Researcher: The target is a MIP18 family-like domain-containing protein from Lacticaseibacillus: MQLADYHATTENIDATTDAALTDALVQAVDPELMVDMLNLGLVYHVRRTDNGDYEVQMLLTQIGCPLTDYLDKMVQHAIALVAPDAQVRVQFRLTPAWTMDRMSRVARMTLGV

The starting antibody Fv, with VH and VL each numbered sequentially, is: VH: QVQLVQSGAEVKKPGASVKVSCKASGYNFTKHAINWVRQATGQGLEWMGWIIPGLGLTGYAQKFQGRVTMTRNTSISTAYMELSSLRSEDTAVYYCARAGEKLIGGGFHYWGQGTTVTVSS VL: QSVLTQPPSVSAAPGQKVTISCSGSSSNIGLDYVSWYQQLPGTAPKLLIYDNNKRPSGIPDRFSGSKSGTSATLGITGLQTGDEADYYCGTPDEDEDTGTVFGGGTKLTVL

This is the structural model for those sequences.
Amino acid sequence: MQLADYHATTENIDATTDAALTDALVQAVDPELMVDMLNLGLVYHVRRTDNGDYEVQMLLTQIGCPLTDYLDKMVQHAIALVAPDAQVRVQFRLTPAWTMDRMSRVARMTLGV
Amino acid sequence: QVQLVQSGAEVKKPGASVKVSCKASGYNFTKHAINWVRQATGQGLEWMGWIIPGLGLTGYAQKFQGRVTMTRNTSISTAYMELSSLRSEDTAVYYCARAGEKLIGGGFHYWGQGTTVTVSS
Amino acid sequence: QSVLTQPPSVSAAPGQKVTISCSGSSSNIGLDYVSWYQQLPGTAPKLLIYDNNKRPSGIPDRFSGSKSGTSATLGITGLQTGDEADYYCGTPDEDEDTGTVFGGGTKLTVL
Repeated sequence: MQLADYHATTENIDATTDAALTDALVQAVDPELMVDMLNLGLVYHVRRTDNGDYEVQMLLTQIGCPLTDYLDKMVQHAIALVAPDAQVRVQFRLTPAWTMDRMSRVARMTLGV
Repeated sequence: QVQLVQSGAEVKKPGASVKVSCKASGYNFTKHAINWVRQATGQGLEWMGWIIPGLGLTGYAQKFQGRVTMTRNTSISTAYMELSSLRSEDTAVYYCARAGEKLIGGGFHYWGQGTTVTVSS
Repeated sequence: QSVLTQPPSVSAAPGQKVTISCSGSSSNIGLDYVSWYQQLPGTAPKLLIYDNNKRPSGIPDRFSGSKSGTSATLGITGLQTGDEADYYCGTPDEDEDTGTVFGGGTKLTVL
């Protein structure tokens, strides 16, 4: 599986790293949500910078989402499993609007949508 | 004992808006979507949309896109459906509904009692 | 016009068996679980069948469901006058941005 299978775009990430990041992010499941952020379609863009750091853009539907700090920490942890020395910056954005076609069928069944 | 309890009946004029509430109890409100389904008198069930309360994510049926807004207040475990620019065709009983536990697949296991909205001039 | 097609009405005598069909497509019934609902007059719908053929707690085994290809069937045996109601099938639809689609409903009359 690759990040593109979860409607994320990538920049400067080779196929081996893409697969490793995908596996790490899918395994980062919030016990209260019981669905990972990739299956929710929340990861919008992942960029590896020239110095080997990561920038991750996440979609949200509202300002002040109480989960932003939690999602930030989950992304930090997941990327650290793949690139332990990299710094990770997570940006939360309201545009483009999240749409339900970004959500996987598994997530839809789990959440009852 | 999952319960969904809806607000009372509403009478509205064309062009107005209505906001129906659905108070959930007996489960973790943030973990399960609330779906909204309406039924005009003598007609079938019509799905309107859902909200995932923990995330605030929504999905709306195309027919209602632009007229419906679904929100929630997690501190009181309550979901809301607001329908604007009301027409006589919007006269219906409005239900909130929730699916069963995850991985048991599909179906709305729990329904609110319904809220009758009458749109008349 | 419903994405899922049901007969508008069916009837049978007490004690008999009836089936109610639900025809869909490869984007809904062909891919996803089917649920069935009973709606008694003046009440909210009640789930009878989920996941194609499973019954929630409290639903007697005279209610059954099946799915084949893009069609689903609700079976009711040992009909009782209390079974007189409207019955709806429902399922997710992968080609529509709608979430769940319902059949048009079938009125069951017990004569």

Modeller: Every structure and binding outcome here comes from prediction, and nothing is measured.

Researcher: Is predicted binding lower or higher after VH G54R + VL P92W?

Modeller: Much higher, and this variant becomes the parent sequence. In CDR-H2, glycine only grazes target L67, whereas arginine lies against target L33 and L67 and forms salt bridges with D30 and E32. In CDR-L3, tryptophan turns a faint contact with target R108 into packing against R108 and V113. Both larger side chains plausibly fill unused space, so neither gets sole credit. VH T30 also gains a hydrogen bond to target E32, while those to target L111 and T61 drop out.

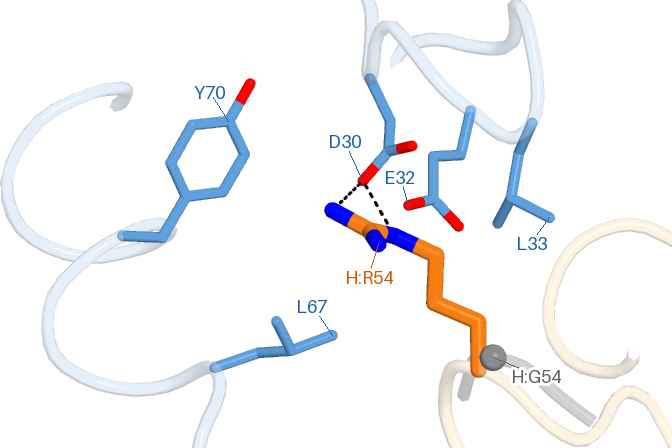
VH G54R is shown with the old side chain gray, the new one orange, and target D30, E32, L33, L67 and Y70 blue. Only one of the repeated predictions is pictured each time, with dashes for its possible hydrogen bonds; some don't hold up in repeat predictions, and the text doesn't count them.

Researcher: Should VH N28P + VH G59E be considered a downgrade from the parent sequence?

Modeller: Yes, a large predicted downgrade. In the parent, VH N28 lightly brushes target E32, and VH G59 brushes target M100. The variant cannot be placed reliably on the target, so contacts offer no explanation. Proline might distort CDR-H1, or glutamate might crowd the methionine.

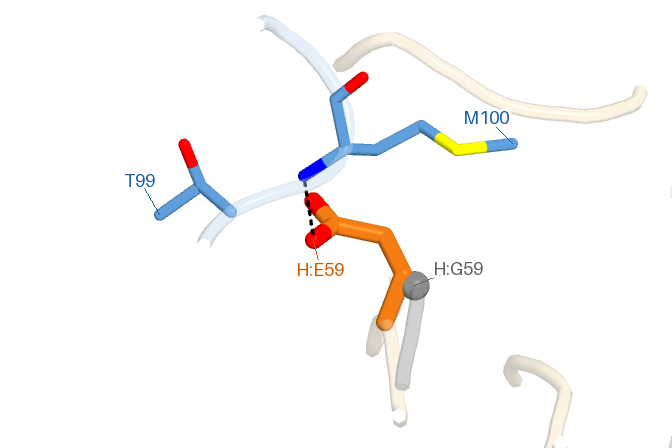
VH G59E is shown with target T99 and M100.

Researcher: Is VH H32L bad news for binding?

Modeller: No, it is predicted to be good news, and it joins the parent sequence. Histidine has no stable target contact, while leucine rests against target L111. VH A33 regains its backbone hydrogen bond with that residue, VH N35 bonds to the backbone of target G112, and VH L55 meets target L40. The hydrophobic contact may seat CDR-H1 against the target's C-terminal end.

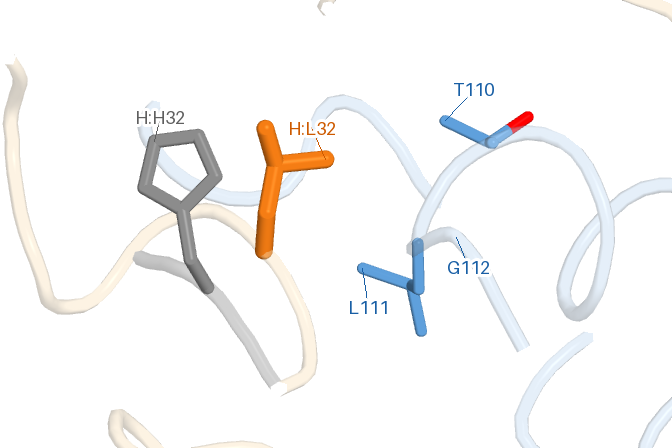
VH H32L is shown with target T110, L111 and G112.

Researcher: Is binding lost with VH R54F + VL W92Y?

Modeller: No, predicted binding is preserved, and the parent sequence stays. Phenylalanine gives up the salt bridges to target D30 and E32 but keeps L33 and L67 and adds Y70. The VL tyrosine keeps target R108 while losing M100 and V113. Hydrophobic packing and a new salt bridge from VL E94 to target R108 may offset the losses.

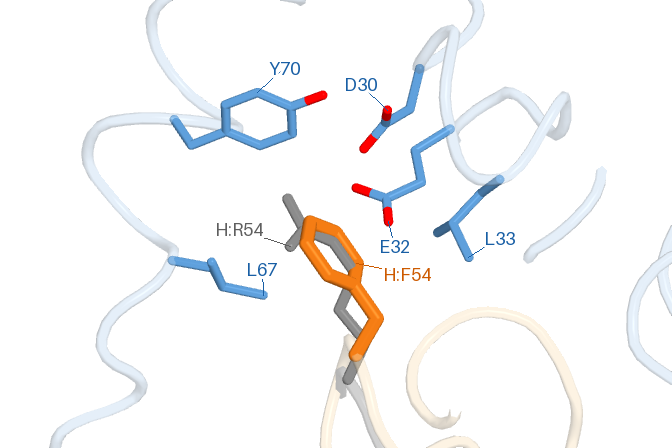
VH R54F is shown with target D30, E32, L33, L67 and Y70.

Researcher: Is binding lower or higher after VH N35S + VL D32Y?

Modeller: Lower in the prediction. The shorter serine loses asparagine's hydrogen bond to the backbone of target G112. Tyrosine only skims target R105 and R108, where aspartate forms salt bridges. Either loss could contribute, and this trial cannot separate them.

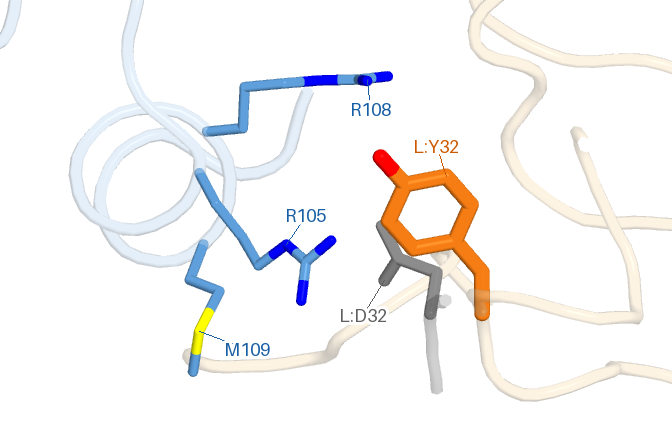
VL D32Y is shown with target R105, R108 and M109.

Researcher: Does VH R54Y + VH A99T count as a downgrade?

Modeller: Yes, a large one as modelled. Tyrosine keeps arginine's packing partners but replaces its salt bridges with a hydrogen bond to target D30. In CDR-H3, threonine sits against target G112, as alanine does. Its branched side chain may be too bulky there, but the contacts do not explain so large a drop.

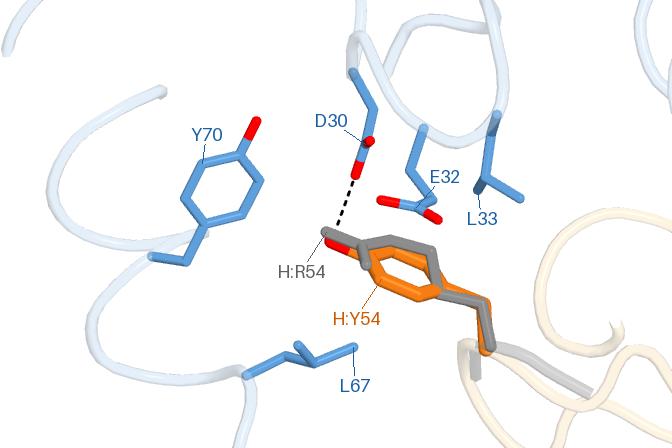
VH R54Y is shown with target D30, E32, L33, L67 and Y70.

Researcher: Is VH N35L + VL D32Y bad news?

Modeller: Yes, very bad news for predicted binding, and no reliable complex emerges. Leucine's side chain cannot supply the parent's hydrogen bond to target G112, nor tyrosine the salt bridges to target R105 and R108. The same VL change does less harm alongside VH N35S, suggesting that leucine fits this polar position worse than serine.

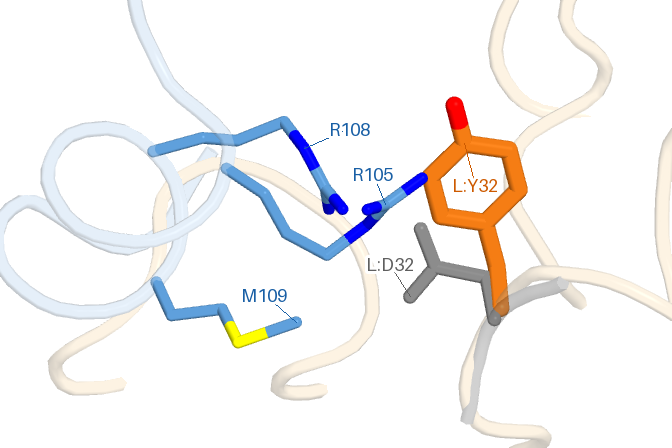
VL D32Y is laid onto the parent's pose beside target R105, R108 and M109.

Researcher: Is binding lost with VH K31R + VH A33G?

Modeller: No, predicted binding improves, and both changes enter the parent sequence. Lysine only brushes target E32, L33 and L111, whereas arginine hydrogen-bonds to the backbone of target T110. Glycine retains alanine's backbone bond with target L111, although VL W92 loses target V113. The added bond may help, as may the room glycine leaves, but neither change is tested alone.

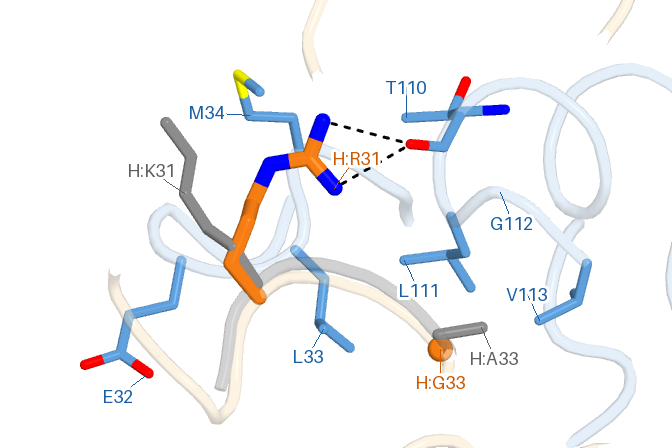
VH K31R + VH A33G is shown with target E32, L33, M34 and T110 through V113.

Researcher: Is binding lower or higher after VH N28Q?

Modeller: Neither, it is predicted to be essentially the same, so the parent sequence stays. The longer glutamine turns a marginal contact with target E32 into packing and a hydrogen bond. However, VH R31 loses its bond to target T110, which may cancel the gain.

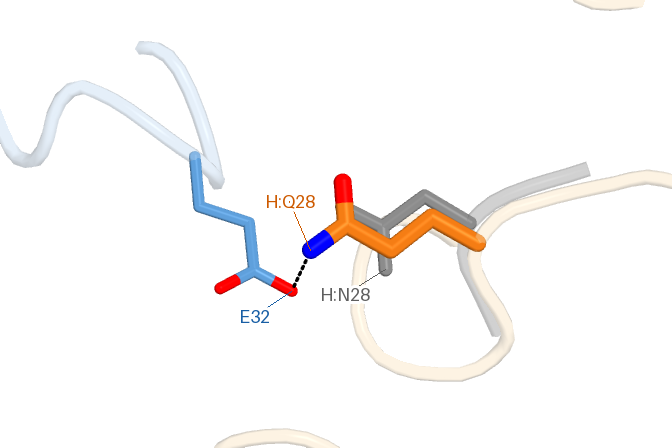
VH N28Q is shown with target E32.

Researcher: Should we consider VH L55H + VH G56N a downgrade?

Modeller: Yes, a large predicted downgrade. The parent's leucine nestles against target L33 and L67 and makes a backbone hydrogen bond to target T61, which the glycine just grazes. The variant has no dependable placement to inspect. Polar histidine may suit that oily patch poorly, or the loop may need glycine's flexibility.

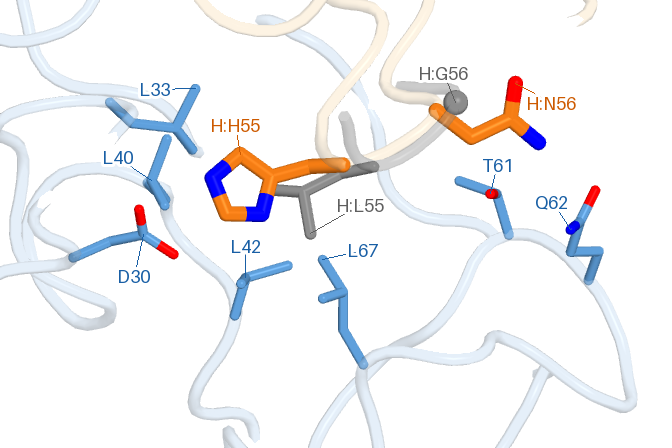
VH L55H + VH G56N is laid onto the parent's pose near target L33, L40, L42, T61 and L67.

Researcher: Is VH R54K + VH L55F bad news for binding?

Modeller: No, the prediction is neither good nor bad, and neither change is kept. Lysine reproduces arginine's packing and its salt bridges with target D30 and E32. Phenylalanine retains leucine's contacts and adds target L40 and L71. Preserving charge and hydrophobicity appears sufficient, and the extra contacts bring no evident gain.

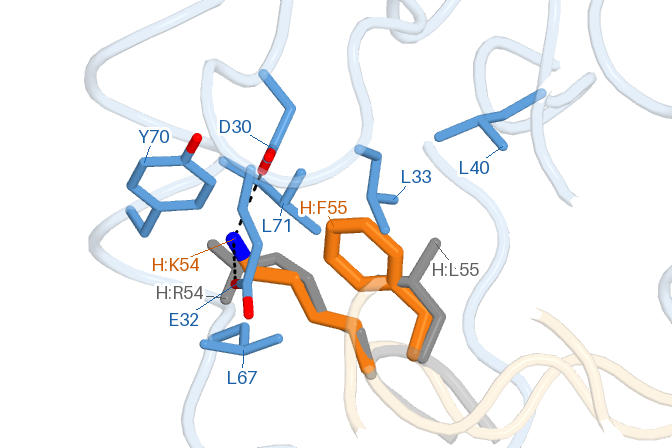
VH R54K + VH L55F is shown with target D30, E32, L33, L40, L67 and L71.

Researcher: Is binding lost with VH N28L + VH L57I?

Modeller: No, modelled binding is preserved, and the parent sequence stands. Leucine at VH 28 lies more fully against target E32 than asparagine does. Isoleucine at VH 57 keeps target T61 and W98 but loses L42, while VH L55 loses target L67. These shifts may be minor or may balance out.

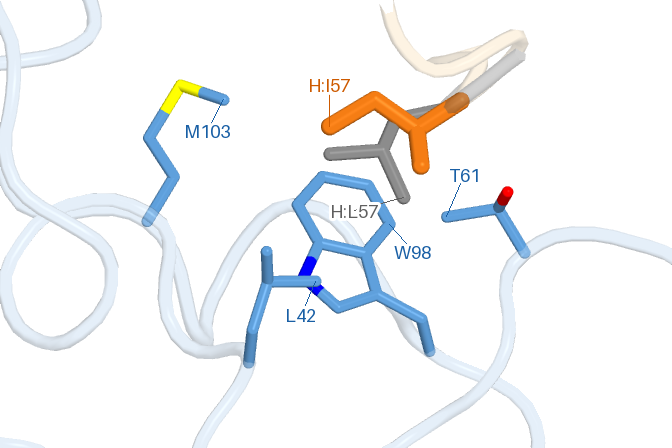
VH L57I is shown with target L42, T61, W98 and M103.

Researcher: Is binding lower or higher after VH W50F + VL D32Q?

Modeller: Neither, it is computed to be about the same, and the parent is retained. Phenylalanine meets target W98, M100, M103 and V113 just as tryptophan does, so a smaller aromatic ring seems adequate. Glutamine replaces the salt bridges to target R105 and R108 with a hydrogen bond to R108.

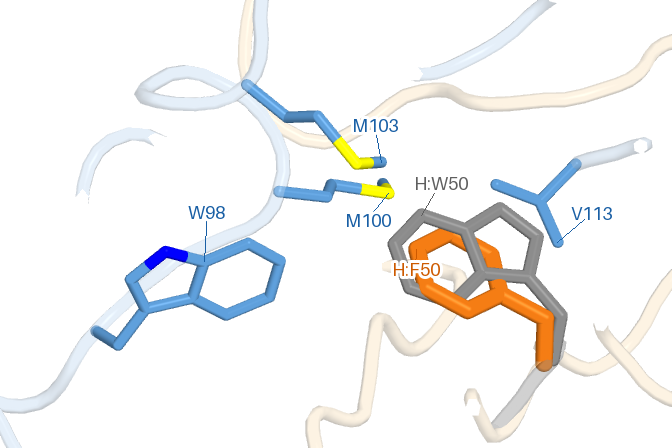
VH W50F is shown with target W98, M100, M103 and V113.

Researcher: Is VH G33L + VH L55V a downgrade from the parent sequence?

Modeller: Yes, a large one in the prediction. Leucine keeps glycine's backbone bond and adds packing against target L111 and V113, but VH N35 loses its bond to target G112, and VH I52 loses target M103 and V113. The added bulk may push the target's tail away. Meanwhile, the shorter valine scarcely reaches target L33, T61 and L67, so either change could be responsible.

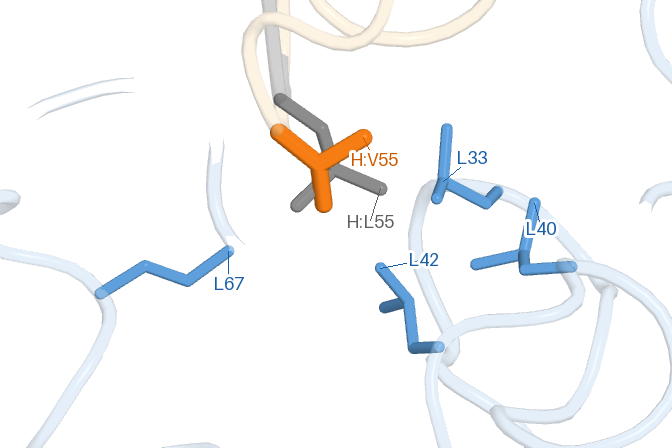
VH L55V is shown with target L33, L40, L42 and L67.

Researcher: Is VL D32N bad news?

Modeller: No, it is neither good nor bad for predicted binding, and it is not carried forward. Asparagine exchanges the salt bridges with target R105 and R108 for a hydrogen bond to R105. This isolated change suggests that a similarly sized polar group can stand in for the negative charge.

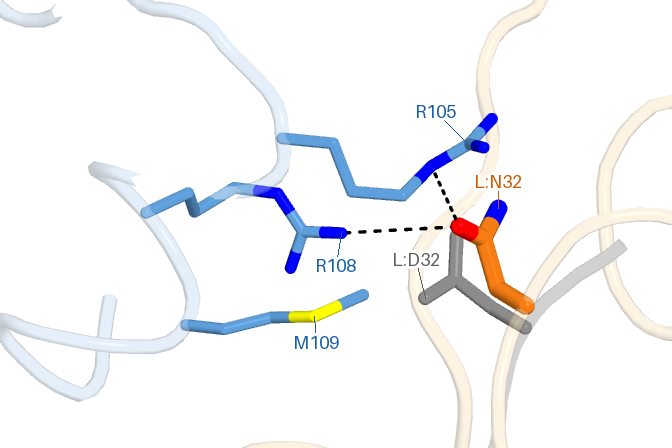
VL D32N is shown with target R105, R108 and M109.

Researcher: Is binding lost with VH L57V + VL W92L?

Modeller: Yes, predicted binding declines. Valine keeps target T61 and W98 but loses L42. Where tryptophan presses against target M100 and R108, leucine only grazes R108 and V113, and VL D32 also loses its salt bridge to target R108. Losing target L42 is tolerated in the VH L57I variant, so the missing aromatic ring is the likelier cause, though it is not isolated.

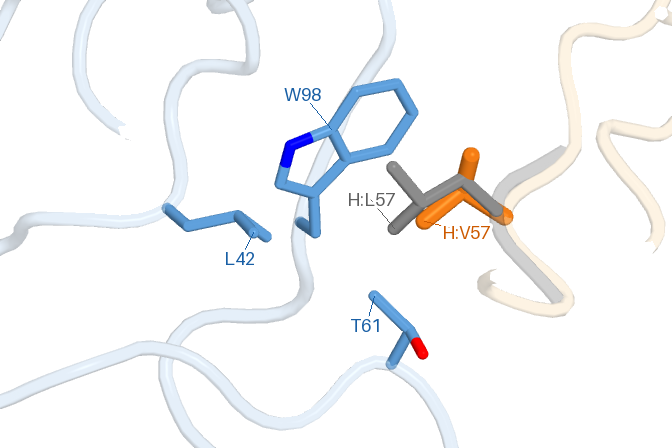
VH L57V is shown with target L42, T61 and W98.

Researcher: Is binding lower or higher after VH R54Y + VH L57F?

Modeller: Lower, as modelled. Tyrosine again trades the salt bridges for a hydrogen bond to target D30, while phenylalanine keeps leucine's contacts with target L42, T61 and W98. Both variants with VH R54Y fare poorly, but lost charge is an incomplete explanation because the VH R54F variant holds level. The hydroxyl or the added bulk at VH 57 may fit badly.

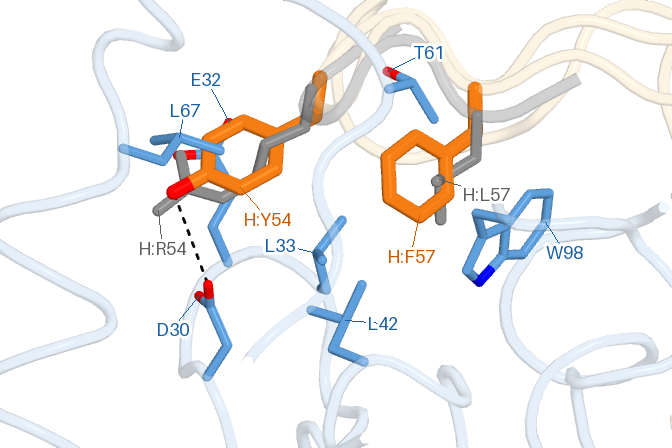
VH R54Y + VH L57F is shown with target D30, E32, L33, L42, T61, L67 and W98.

Researcher: Which design comes out best overall?

Modeller: The one carrying VH K31R + VH H32L + VH A33G + VH G54R + VL P92W. It has a confidently modelled interface and is predicted to bind far better than the start: VH: QVQLVQSGAEVKKPGASVKVSCKASGYNFTRLGINWVRQATGQGLEWMGWIIPRLGLTGYAQKFQGRVTMTRNTSISTAYMELSSLRSEDTAVYYCARAGEKLIGGGFHYWGQGTTVTVSS VL: QSVLTQPPSVSAAPGQKVTISCSGSSSNIGLDYVSWYQQLPGTAPKLLIYDNNKRPSGIPDRFSGSKSGTSATLGITGLQTGDEADYYCGTWDEDEDTGTVFGGGTKLTVL

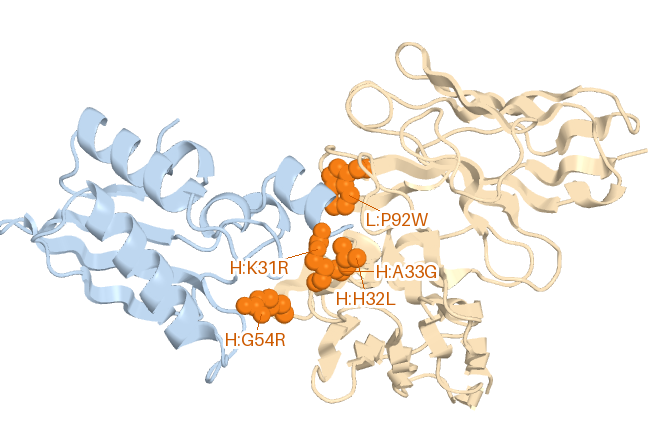
The whole final complex is shown with the target pale blue, the binder pale orange, and side chains that differ from the start as orange spheres.

Researcher: What does this target want from a binder?

Modeller: The predictions favor a close fit to the target's tail, T110 through V113. That means hydrophobic leucine at VH 32, side chains that bond to the target backbone at VH R31 and N35, and small residues at VH 33 and probably VH 99.

In CDR-H2, they favor an aromatic at VH 50 and isoleucine at VH 52 against target M103 and V113, leucine or phenylalanine at VH 55, and leucine or isoleucine at VH 57. Arginine or lysine at VH 54 suits the target's adjoining acidic and hydrophobic residues, although phenylalanine is tolerated in one pairing. Near target R105 and R108, they favor an aromatic at VL 92 and aspartate or an amide at VL 32.

The combinations to avoid put bulk at VH 33, remove VH N35, shorten VH 55 or make it polar, place tyrosine at VH 54 or VL 32, or remove the aromatic ring at VL 92. VH N28P + VH G59E is also disfavored. These warnings come from paired changes, so blame for any single position remains an inference.